# Interface mutations in a minibinder against a Nocardia DUF4254 protein

The starting design is an 86-residue helical minibinder that rests its first and fourth helices against the target, a DUF4254 domain-containing protein from Nocardia.

Target sequence: MNNTCPDPYPLPGKDLLLAACRGMPMLDPTHPMLDAAAELAKVHETREVTATCDGVKLALRRMELIRVIDEWIAQVAPPPFPAATLHTETVGQIVDRLAQLTNQTFIALAHAPADLYQDSWARLWDLASGYQDLIDELHNRTRRLPSTFLDLW

Starting design: MSFELKKKLILASLEQIEKLQKKYFNNPEFLKEIKELKELAKKAKNDEDLHKVRQKIYKLLDKMAKANPDFKKEKLRITFQLQFFD

Computed backbone of the complex, before any changes:
């Protein structure tokens, strides 16, 4: 075996990530980050209908899924160049926000006037576009990520 | 979004609809229509072909929701899933 991956990533793009957050089933063996994103979306959906006492369990699962994403990113992202710009959030934190906003946008589709739905959709698209820019810059080594929760302990 | 990814997501959605068909209806006519749509999606050669498949999927979902109102939330969810960012 050579020491390079013959099918190198890229990091999952916004289109696949949004599909995972919307609950689209995947045809091929699942990707760890996409699996975590799909489960985050389910966590956010469940929080909307769950009694308060179960909310702590969901919050802990949410935190664990963010950590899973960040650990995977740490394993696969190329090391940044010395002059790389520091980003404000981890990839796991951004995916969590995408999953949350995806659920809010579906709720708006189901229950809200069209203008509120359109506004929610636009915010979701803006966040997804920002995610895409981040993963492009991680791939190009021009962006670096802040310390994770585990790094701070 | 690339043509190939759109095609994969449409086929994945049809697999999901087939599972829901079994859960909510177990109706051979819906299953036949789903299988026909899978073949149409596999034969698609461009975005216009995929658009036509998506329109047929929406019509099928509407029929299913009319046959069983408990399916209305699933119709809406799948419709949301198939809104591609352009």
């Amino acid at each position: 075996m050579n020491n390079t991956c013959p099918d190198p990533y890229p990091l999952p793009g916004k289109d696949l990530l949004l599909a995972a957050c919307r609950g689209m089933p995947m045809l091929d063996p699942t990707h760890p980050m996409l699996d975590a994103a799909a489960e985050l979306a389910k966590v956010h959906e469940t929080r909307e209908v769950t009694a308060t006492c179960d909310g702590v369990k969901l919050a802990l699962r949410r935190m664990e899924l963010i950590r899973v994403i960040d650990e995977w990113i740490a394993q696969v992202a190329p090391p940044p160049f010395p002059a790389a710009t520091l980003h404000t959030e981890t990839v796991g934190q951004i995916v969590d926000r995408l999953a949350q906003l995806t659920n809010q946008t579906f709720i708006a589709l189901a229950h809200a006037p069209a203008d509120l739905y359109q506004d929610s959709w636009a915010r979701l698209w803006d966040l997804a576009s920002g995610y895409q820019d981040l993963i492009d810059e991680l791939h190009n080594r021009t962006r670096r990520l802040p310390s994770t929760f585990l790094d701070l302990w | 979004m690339s043509f190939e990814l759109k095609k994969k997501l449409i086929l994945a959605s049809l697999e999901q609809i087939e599972k829901l068909q079994k859960k909510y209806f177990n109706n051979p006519e819906f299953l036949k229509e789903i299988k026909e749509l899978k073949e149409l999606a596999k034969k698609a050669k461009n975005d216009e072909d995929l658009h036509k498949v998506r329109q047929k999927i929406y019509k099928l979902l509407d029929k299913m929701a009319k046959a069983n109102p408990d399916f209305k939330k699933e119709k809406l969810r799948i419709t949301f899933q198939l809104q591609f960012f352009d």

Helix 4 places binder Phe80 among target Arg22, Thr102, Thr105, Phe106, Leu109 and Trp121. Around it, binder Arg77, Gln81 and Gln83 make polar contacts. Helix 1 lies along target Leu16, Ala19 and the loop containing Met24, Pro25 and Leu27. All structures and outcomes described here are computed, and none comes from experiment. Each trial is compared with the template, the best design up to that point.

## 1. R77Y/F80Y/F85L

Binder Arg77 forms a salt bridge with target Glu45, Phe80 fills the site between Phe106 and Trp121, and Phe85 contacts Leu18, Trp121, Leu124 and Trp125. Changing all three gives a large predicted loss. The binder can no longer be placed reliably, and no single mutation can be blamed.

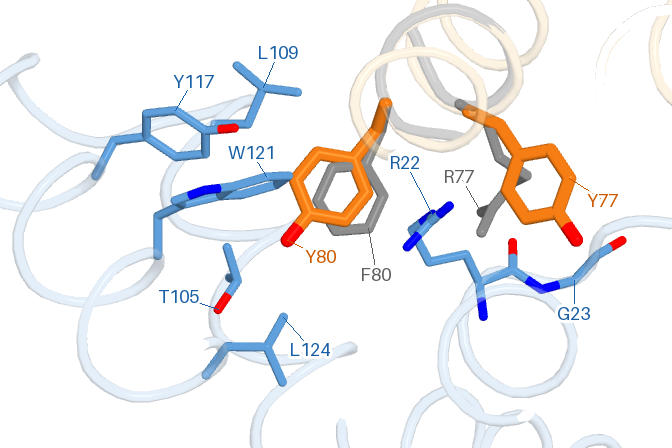
F80Y and R77Y laid onto the template's pose, with old side chains gray, new ones orange, and target residues including Arg22, Leu109 and Trp121 blue. Only one of the repeated predictions is pictured each time, with dashes for its possible hydrogen bonds; the text goes by what most predictions agree on, which may be fewer bonds.

## 2. L5V/A12S/K73A

Binder Leu5 rests on target Leu16, Ala12 meets Pro25 and Leu27, and Lys73 grazes Phe106. The variant is predicted to bind more weakly. Val5 and Ser12 make only faint contact, Ala73 makes none that lasts, and binder Arg77 loses its salt bridge. Looser packing may unsettle both helices.

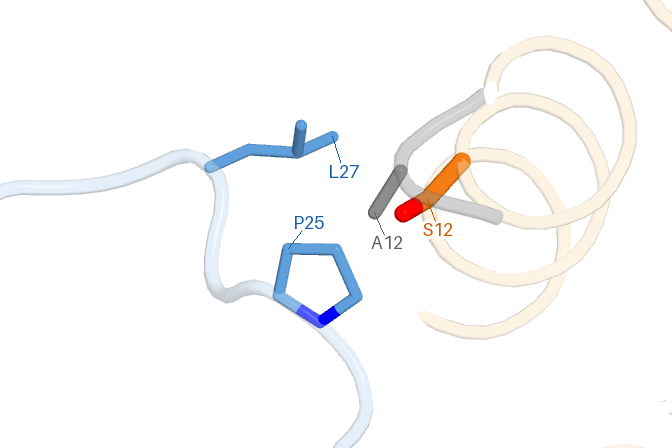
A12S beside target Pro25 and Leu27.

## 3. A12E/L82Y/F85N

Binder Ala12 faces the target loop and Phe85 the hydrophobic patch around Trp121, while Leu82 has no stable partner. Together the mutations are computed to be unfavorable. Tyr82 reaches target Met24, but Asn85 leaves the patch, Glu12 only brushes Met26, and helix 1 loses contacts with Ala19 and Pro25. The lost packing plausibly outweighs the new.

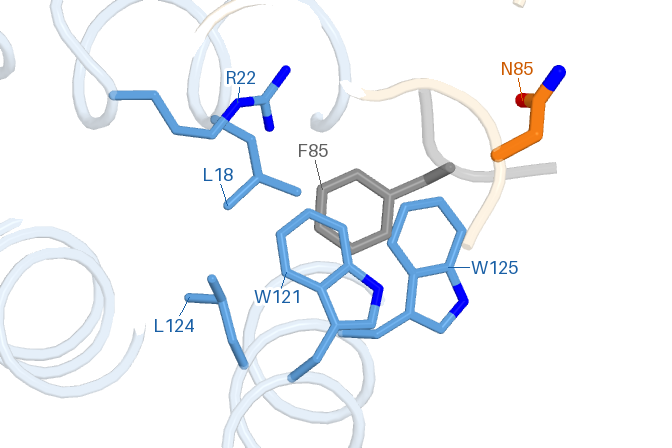
F85N with target Leu18, Arg22, Trp121, Leu124 and Trp125.

## 4. L5F/Q16F/F80V

Binder Leu5 and Gln16 touch target Leu16 and Pro25, respectively, and Phe80 occupies the central site. This combination is predicted to diminish binding sharply. The binder adopts another pose, with Phe5 against target Phe106, Leu109 and Ala110, Phe16 against Gln118, and Val80 against Trp121 and Trp125. Valine may be too small to anchor the original arrangement, although its effect is not isolated.

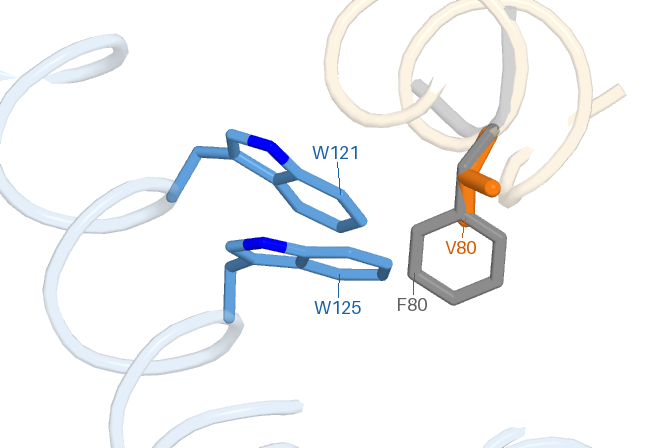
F80V near target Trp121 and Trp125, with the template laid onto the new pose.

## 5. L76Q

Binder Leu76 covers target Phe106, Leu109 and Ala110. With glutamine there, predicted binding is essentially unchanged, and the template is retained. Gln76 has no lasting contact and the pose differs, so the result does not show that the original interface tolerates a polar residue here.

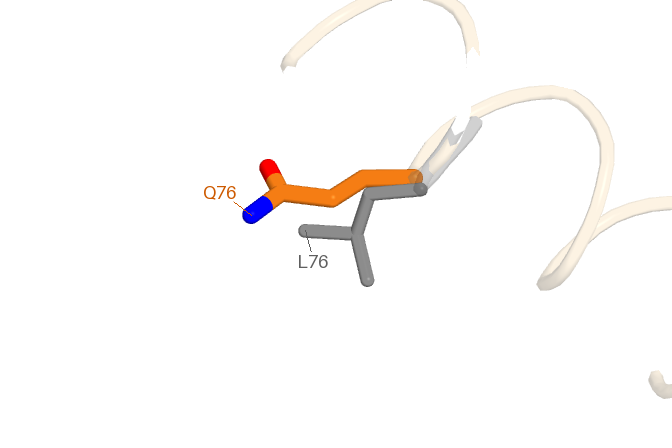
L76Q with the template laid onto the new pose and no target residue near enough to draw.

## 6. L76M

The same leucine, on the same nonpolar surface, now becomes methionine. The variant is predicted to bind far more weakly, and no dependable pose emerges. The contacts do not explain why a hydrophobic replacement fares so much worse than glutamine.

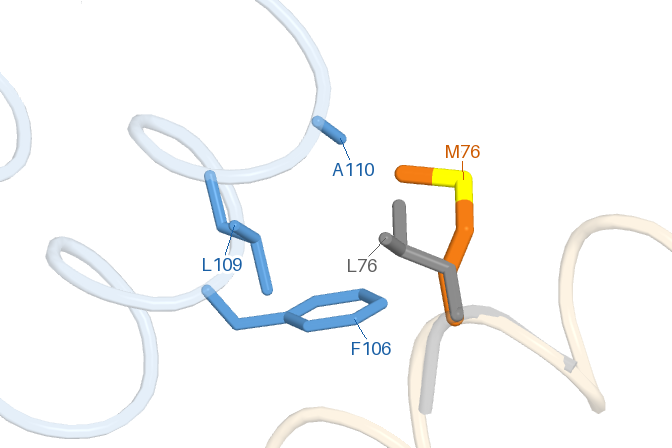
L76M laid onto the template's pose beside target Phe106, Leu109 and Ala110.

## 7. F84G

Binder Phe84 has no persistent contact with the target. Replacing it with glycine yields a predicted gain, and the variant becomes the template. Gly84 lightly touches target Trp121 and binder Gln83 gains a backbone hydrogen bond to Arg22, although Phe85 parts from Trp125. Removing an unused ring may let the end of the helix settle closer.

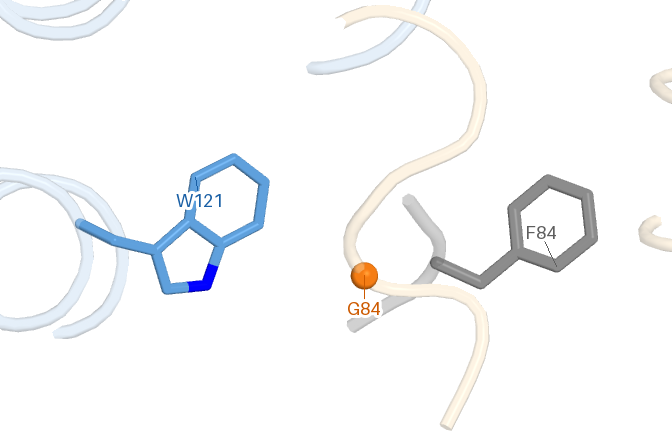
F84G next to target Trp121.

## 8. L9E

Binder Leu9 lies against target Ala19 and Met24. Glutamate here is computed to be strongly unfavorable. Glu9 keeps the Met24 contact and forms a salt bridge with target Arg22, but binder Gln81 and Gln83 lose hydrogen bonds to that arginine. The new charge pair seems to compete with a network that already holds helix 4.

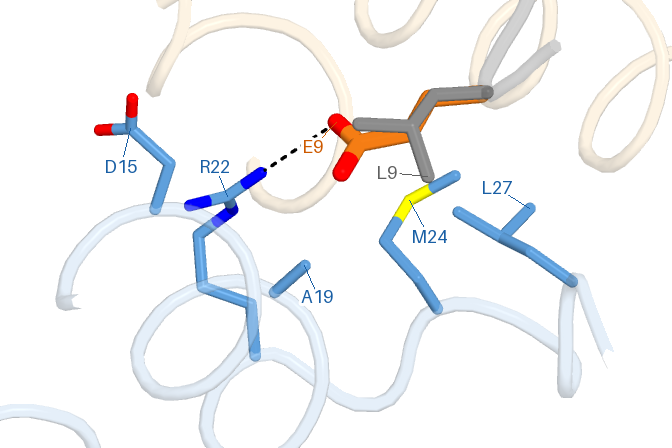
L9E among target Asp15, Ala19, Arg22, Met24 and Leu27.

## 9. R77D

Binder Arg77 pairs with target Glu45 and leans on Phe106. Aspartate brings a large predicted loss, leaving the binder's position uncertain. A short acidic side chain would probably repel Glu45 and offer Phe106 little surface.

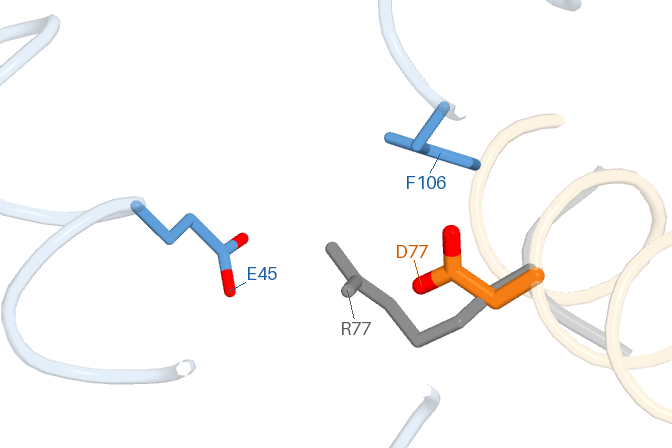
R77D laid onto the template's pose, with target Glu45 and Phe106.

## 10. F80L

Binder Phe80 spans the site lined by target Arg22, Thr102, Thr105, Phe106, Leu109 and Trp121. The leucine variant is predicted to bind much more weakly. Leu80 reaches only Phe106 and Trp121, and binder Gln83 loses its hold on Arg22 and Trp121. Hydrophobicity alone appears insufficient without the size and shape of the phenyl ring.

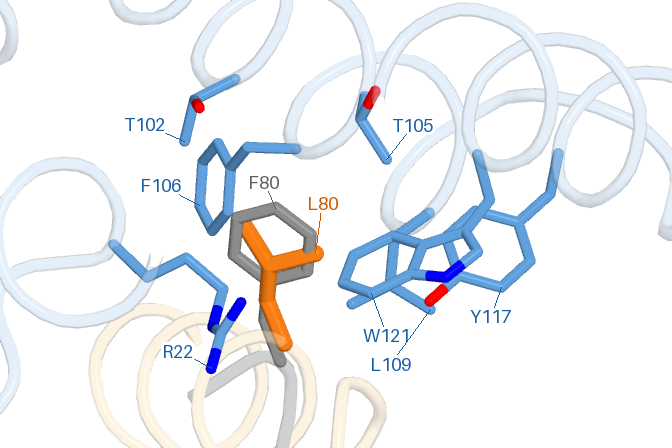
F80L surrounded by target residues including Arg22, Thr105, Phe106 and Trp121.

## 11. Q81T

Binder Gln81 hydrogen-bonds to the backbone of target Arg22 and Gly23 and lies along Arg22 and Met24. Threonine is predicted to diminish binding greatly. No pose can be assigned with confidence. A short, β-branched side chain probably cannot reach the loop, and it also suits a helix less well.

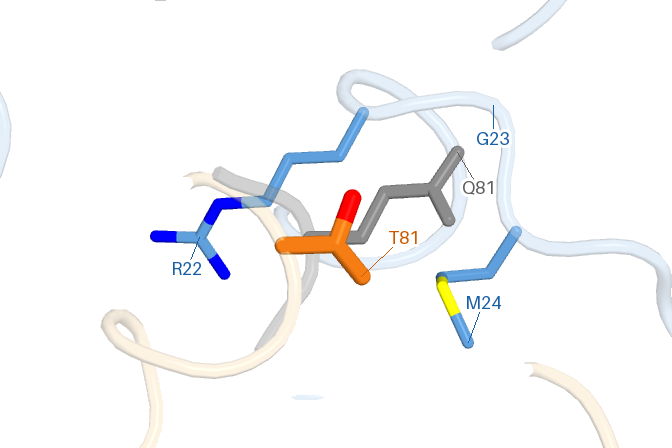
Q81T with target Arg22, Gly23 and Met24.

## 12. F85V

In the current template, binder Phe85 no longer has a stable target contact. Valine is computed to be favorable and is carried forward. Val85 settles on target Met24, and binder Leu76 contacts Leu109. Binder Gln83 trades its Arg22 and Trp121 contacts for a hydrogen bond to Tyr117. The smaller side chain seems to fit beside the loop more readily.

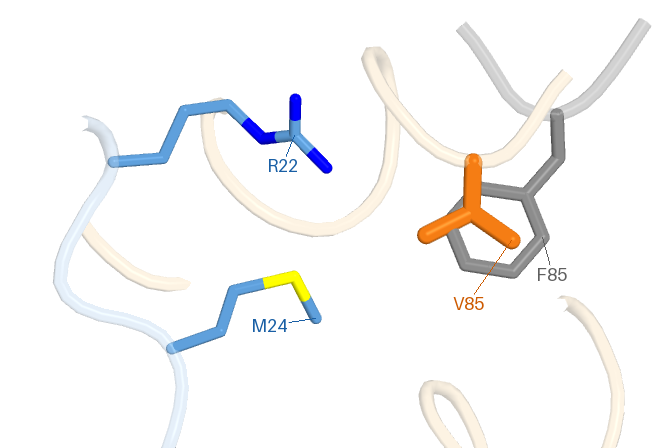
F85V beside target Arg22 and Met24.

## 13. L5K/S13T/Q81L

Binder Leu5 contacts target Leu16, Ser13 skims Met24, and Gln81 bonds to the backbone of Arg22 and Gly23. The mutations produce a large predicted loss. Lys5 finds no lasting partner, Thr13 changes little, and binder Leu9 loses Ala19 and Leu27. Leu81 keeps its packing and main-chain hydrogen bond, but its side chain cannot bond to the target. Changes on either helix could be responsible.

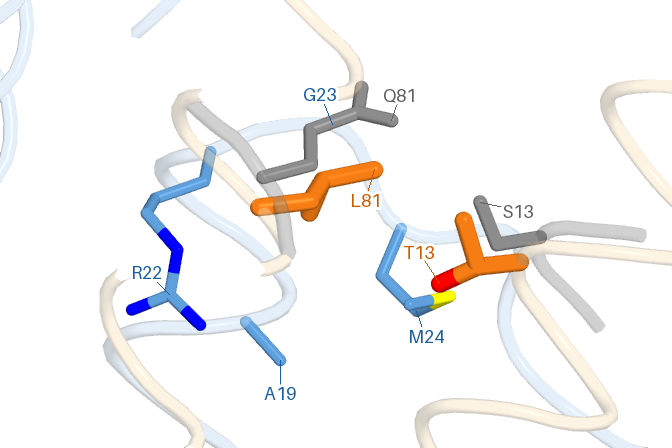
Q81L and S13T with target Ala19, Arg22, Gly23 and Met24.

## 14. M1N

Binder Met1, just ahead of helix 1, touches target Asp15. Asparagine is computed to be highly unfavorable. Asn1 keeps that contact and adds a backbone hydrogen bond to Asp15, while binder Leu9 loses target Leu27. These modest changes do not account for so large an effect.

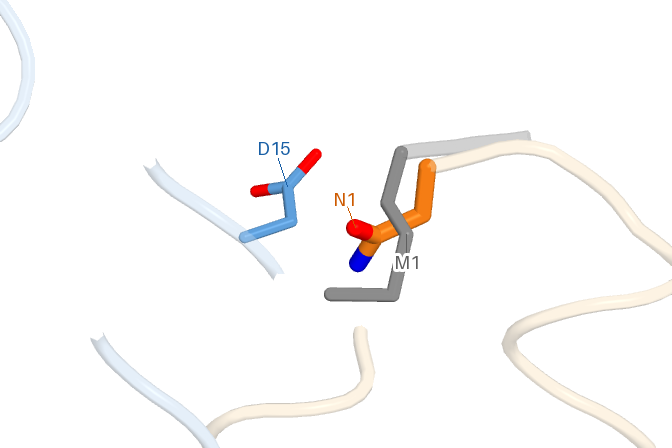
M1N next to target Asp15.

## 15. G84W

Binder Gly84 makes glancing contact with target Arg22, Trp121 and Trp125. With tryptophan, the design is predicted to bind far more weakly. Trp84 merely brushes Trp121, binder Gln83 loses its bond to Tyr117, and Val85 shifts from Met24 to Trp125. As with phenylalanine, bulk here appears to disturb neighboring residues while adding little.

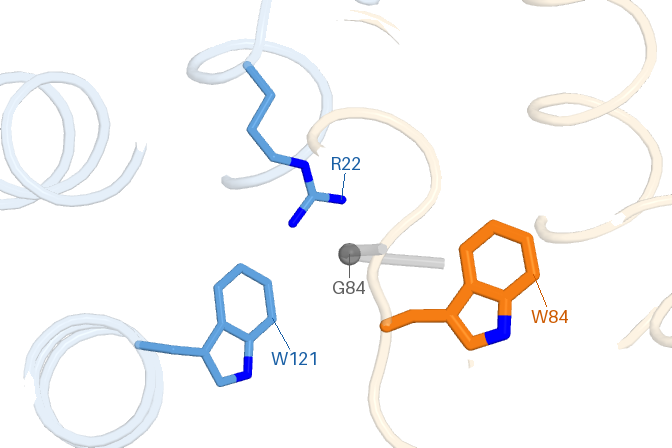
G84W with target Arg22 and Trp121.

## 16. Q83W

Binder Gln83 forms a hydrogen bond with target Tyr117. Tryptophan causes a large predicted loss. Trp83 lies against Tyr117 without that bond, and binder Val85 loses Met24. Ring contact alone seems a poor substitute for the polar interaction.

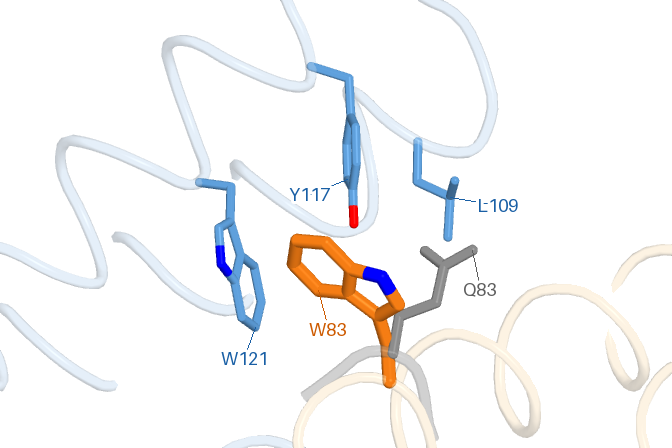
Q83W among target Leu109, Tyr117 and Trp121.

## 17. K8Y/A12G/Q83H

Binder Lys8 rests on target Leu27 and Ala12 on Pro25, while Gln83 bonds to Tyr117. The combination is predicted to boost binding and becomes the template. Tyr8 keeps the Leu27 contact and adds a hydrogen bond to its backbone, and His83 both bonds to and lies against Tyr117. Gly12 only grazes Pro25, and binder Leu5 and Leu9 lose Leu16 and Leu27, respectively. Rings that combine packing with hydrogen bonding may explain the gain, but no mutation is tested alone.

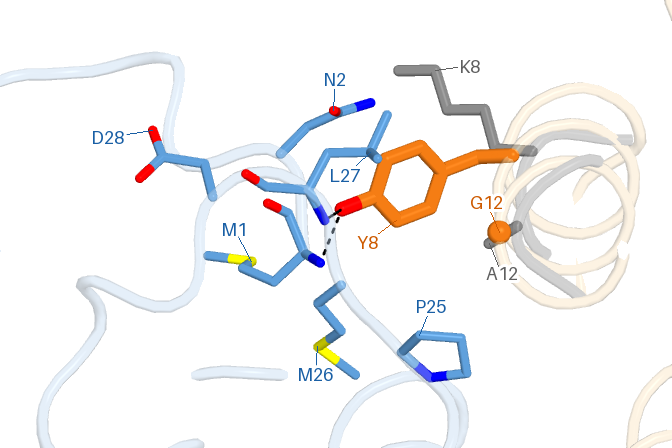
K8Y and A12G with target residues including Pro25, Met26, Leu27 and Asp28.

## 18. Q81W

Binder Gln81 still engages target Arg22, Gly23 and Met24. Tryptophan is computed to be about neutral and is not adopted. Trp81 keeps the hydrogen bonds to Arg22 and spreads over the loop as far as Pro25, while the Gly23 bond and binder Gln16's contact with Pro25 disappear. Broader packing may offset those losses.

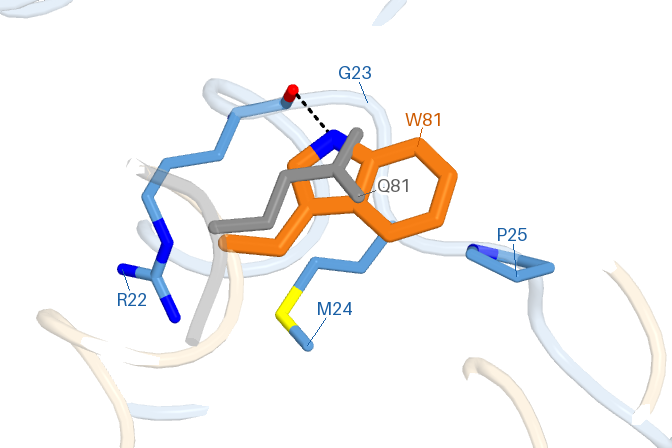
Q81W against target Arg22, Gly23, Met24 and Pro25.

## The final design and the target's preferences

The best design is that of trial 17, carrying K8Y/A12G/Q83H/F84G/F85V. It is predicted to bind far more tightly than the starting design, with a confidently modelled interface.

Final design: MSFELKKYLILGSLEQIEKLQKKYFNNPEFLKEIKELKELAKKAKNDEDLHKVRQKIYKLLDKMAKANPDFKKEKLRITFQLHGVD

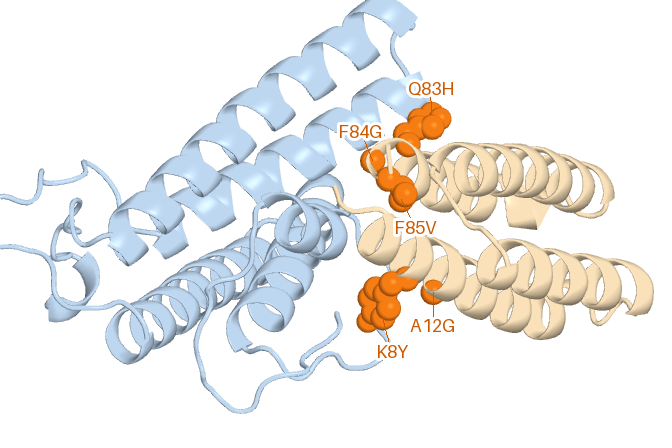
The final complex, with the target pale blue, the binder pale orange, and side chains that differ from the start as orange spheres.

The predictions favor an interface built on binder helix 4, with phenylalanine at 80 filling the central site and arginine at 77 facing target Glu45. Position 81 appears to need a long hydrogen-bond donor, glutamine or tryptophan, that reaches the backbone of target Arg22. Position 83 suits glutamine or histidine bonded to target Tyr117. Glycine is preferred at 84 and, alongside it, valine at 85. Of the residues tried at 76, only leucine preserves the pose.

Toward the binder's N terminus, the predictions favor keeping Met1 and the nonpolar Leu9, and probably Leu5, while Tyr8 and Gly12 are supported only together with His83. They disfavor acidic residues at 9 and 77, methionine at 76, smaller side chains at 80, threonine at 81, and tryptophan at 83 or 84. They also caution against adding a contact at the expense of the hydrogen bonds already holding helix 4.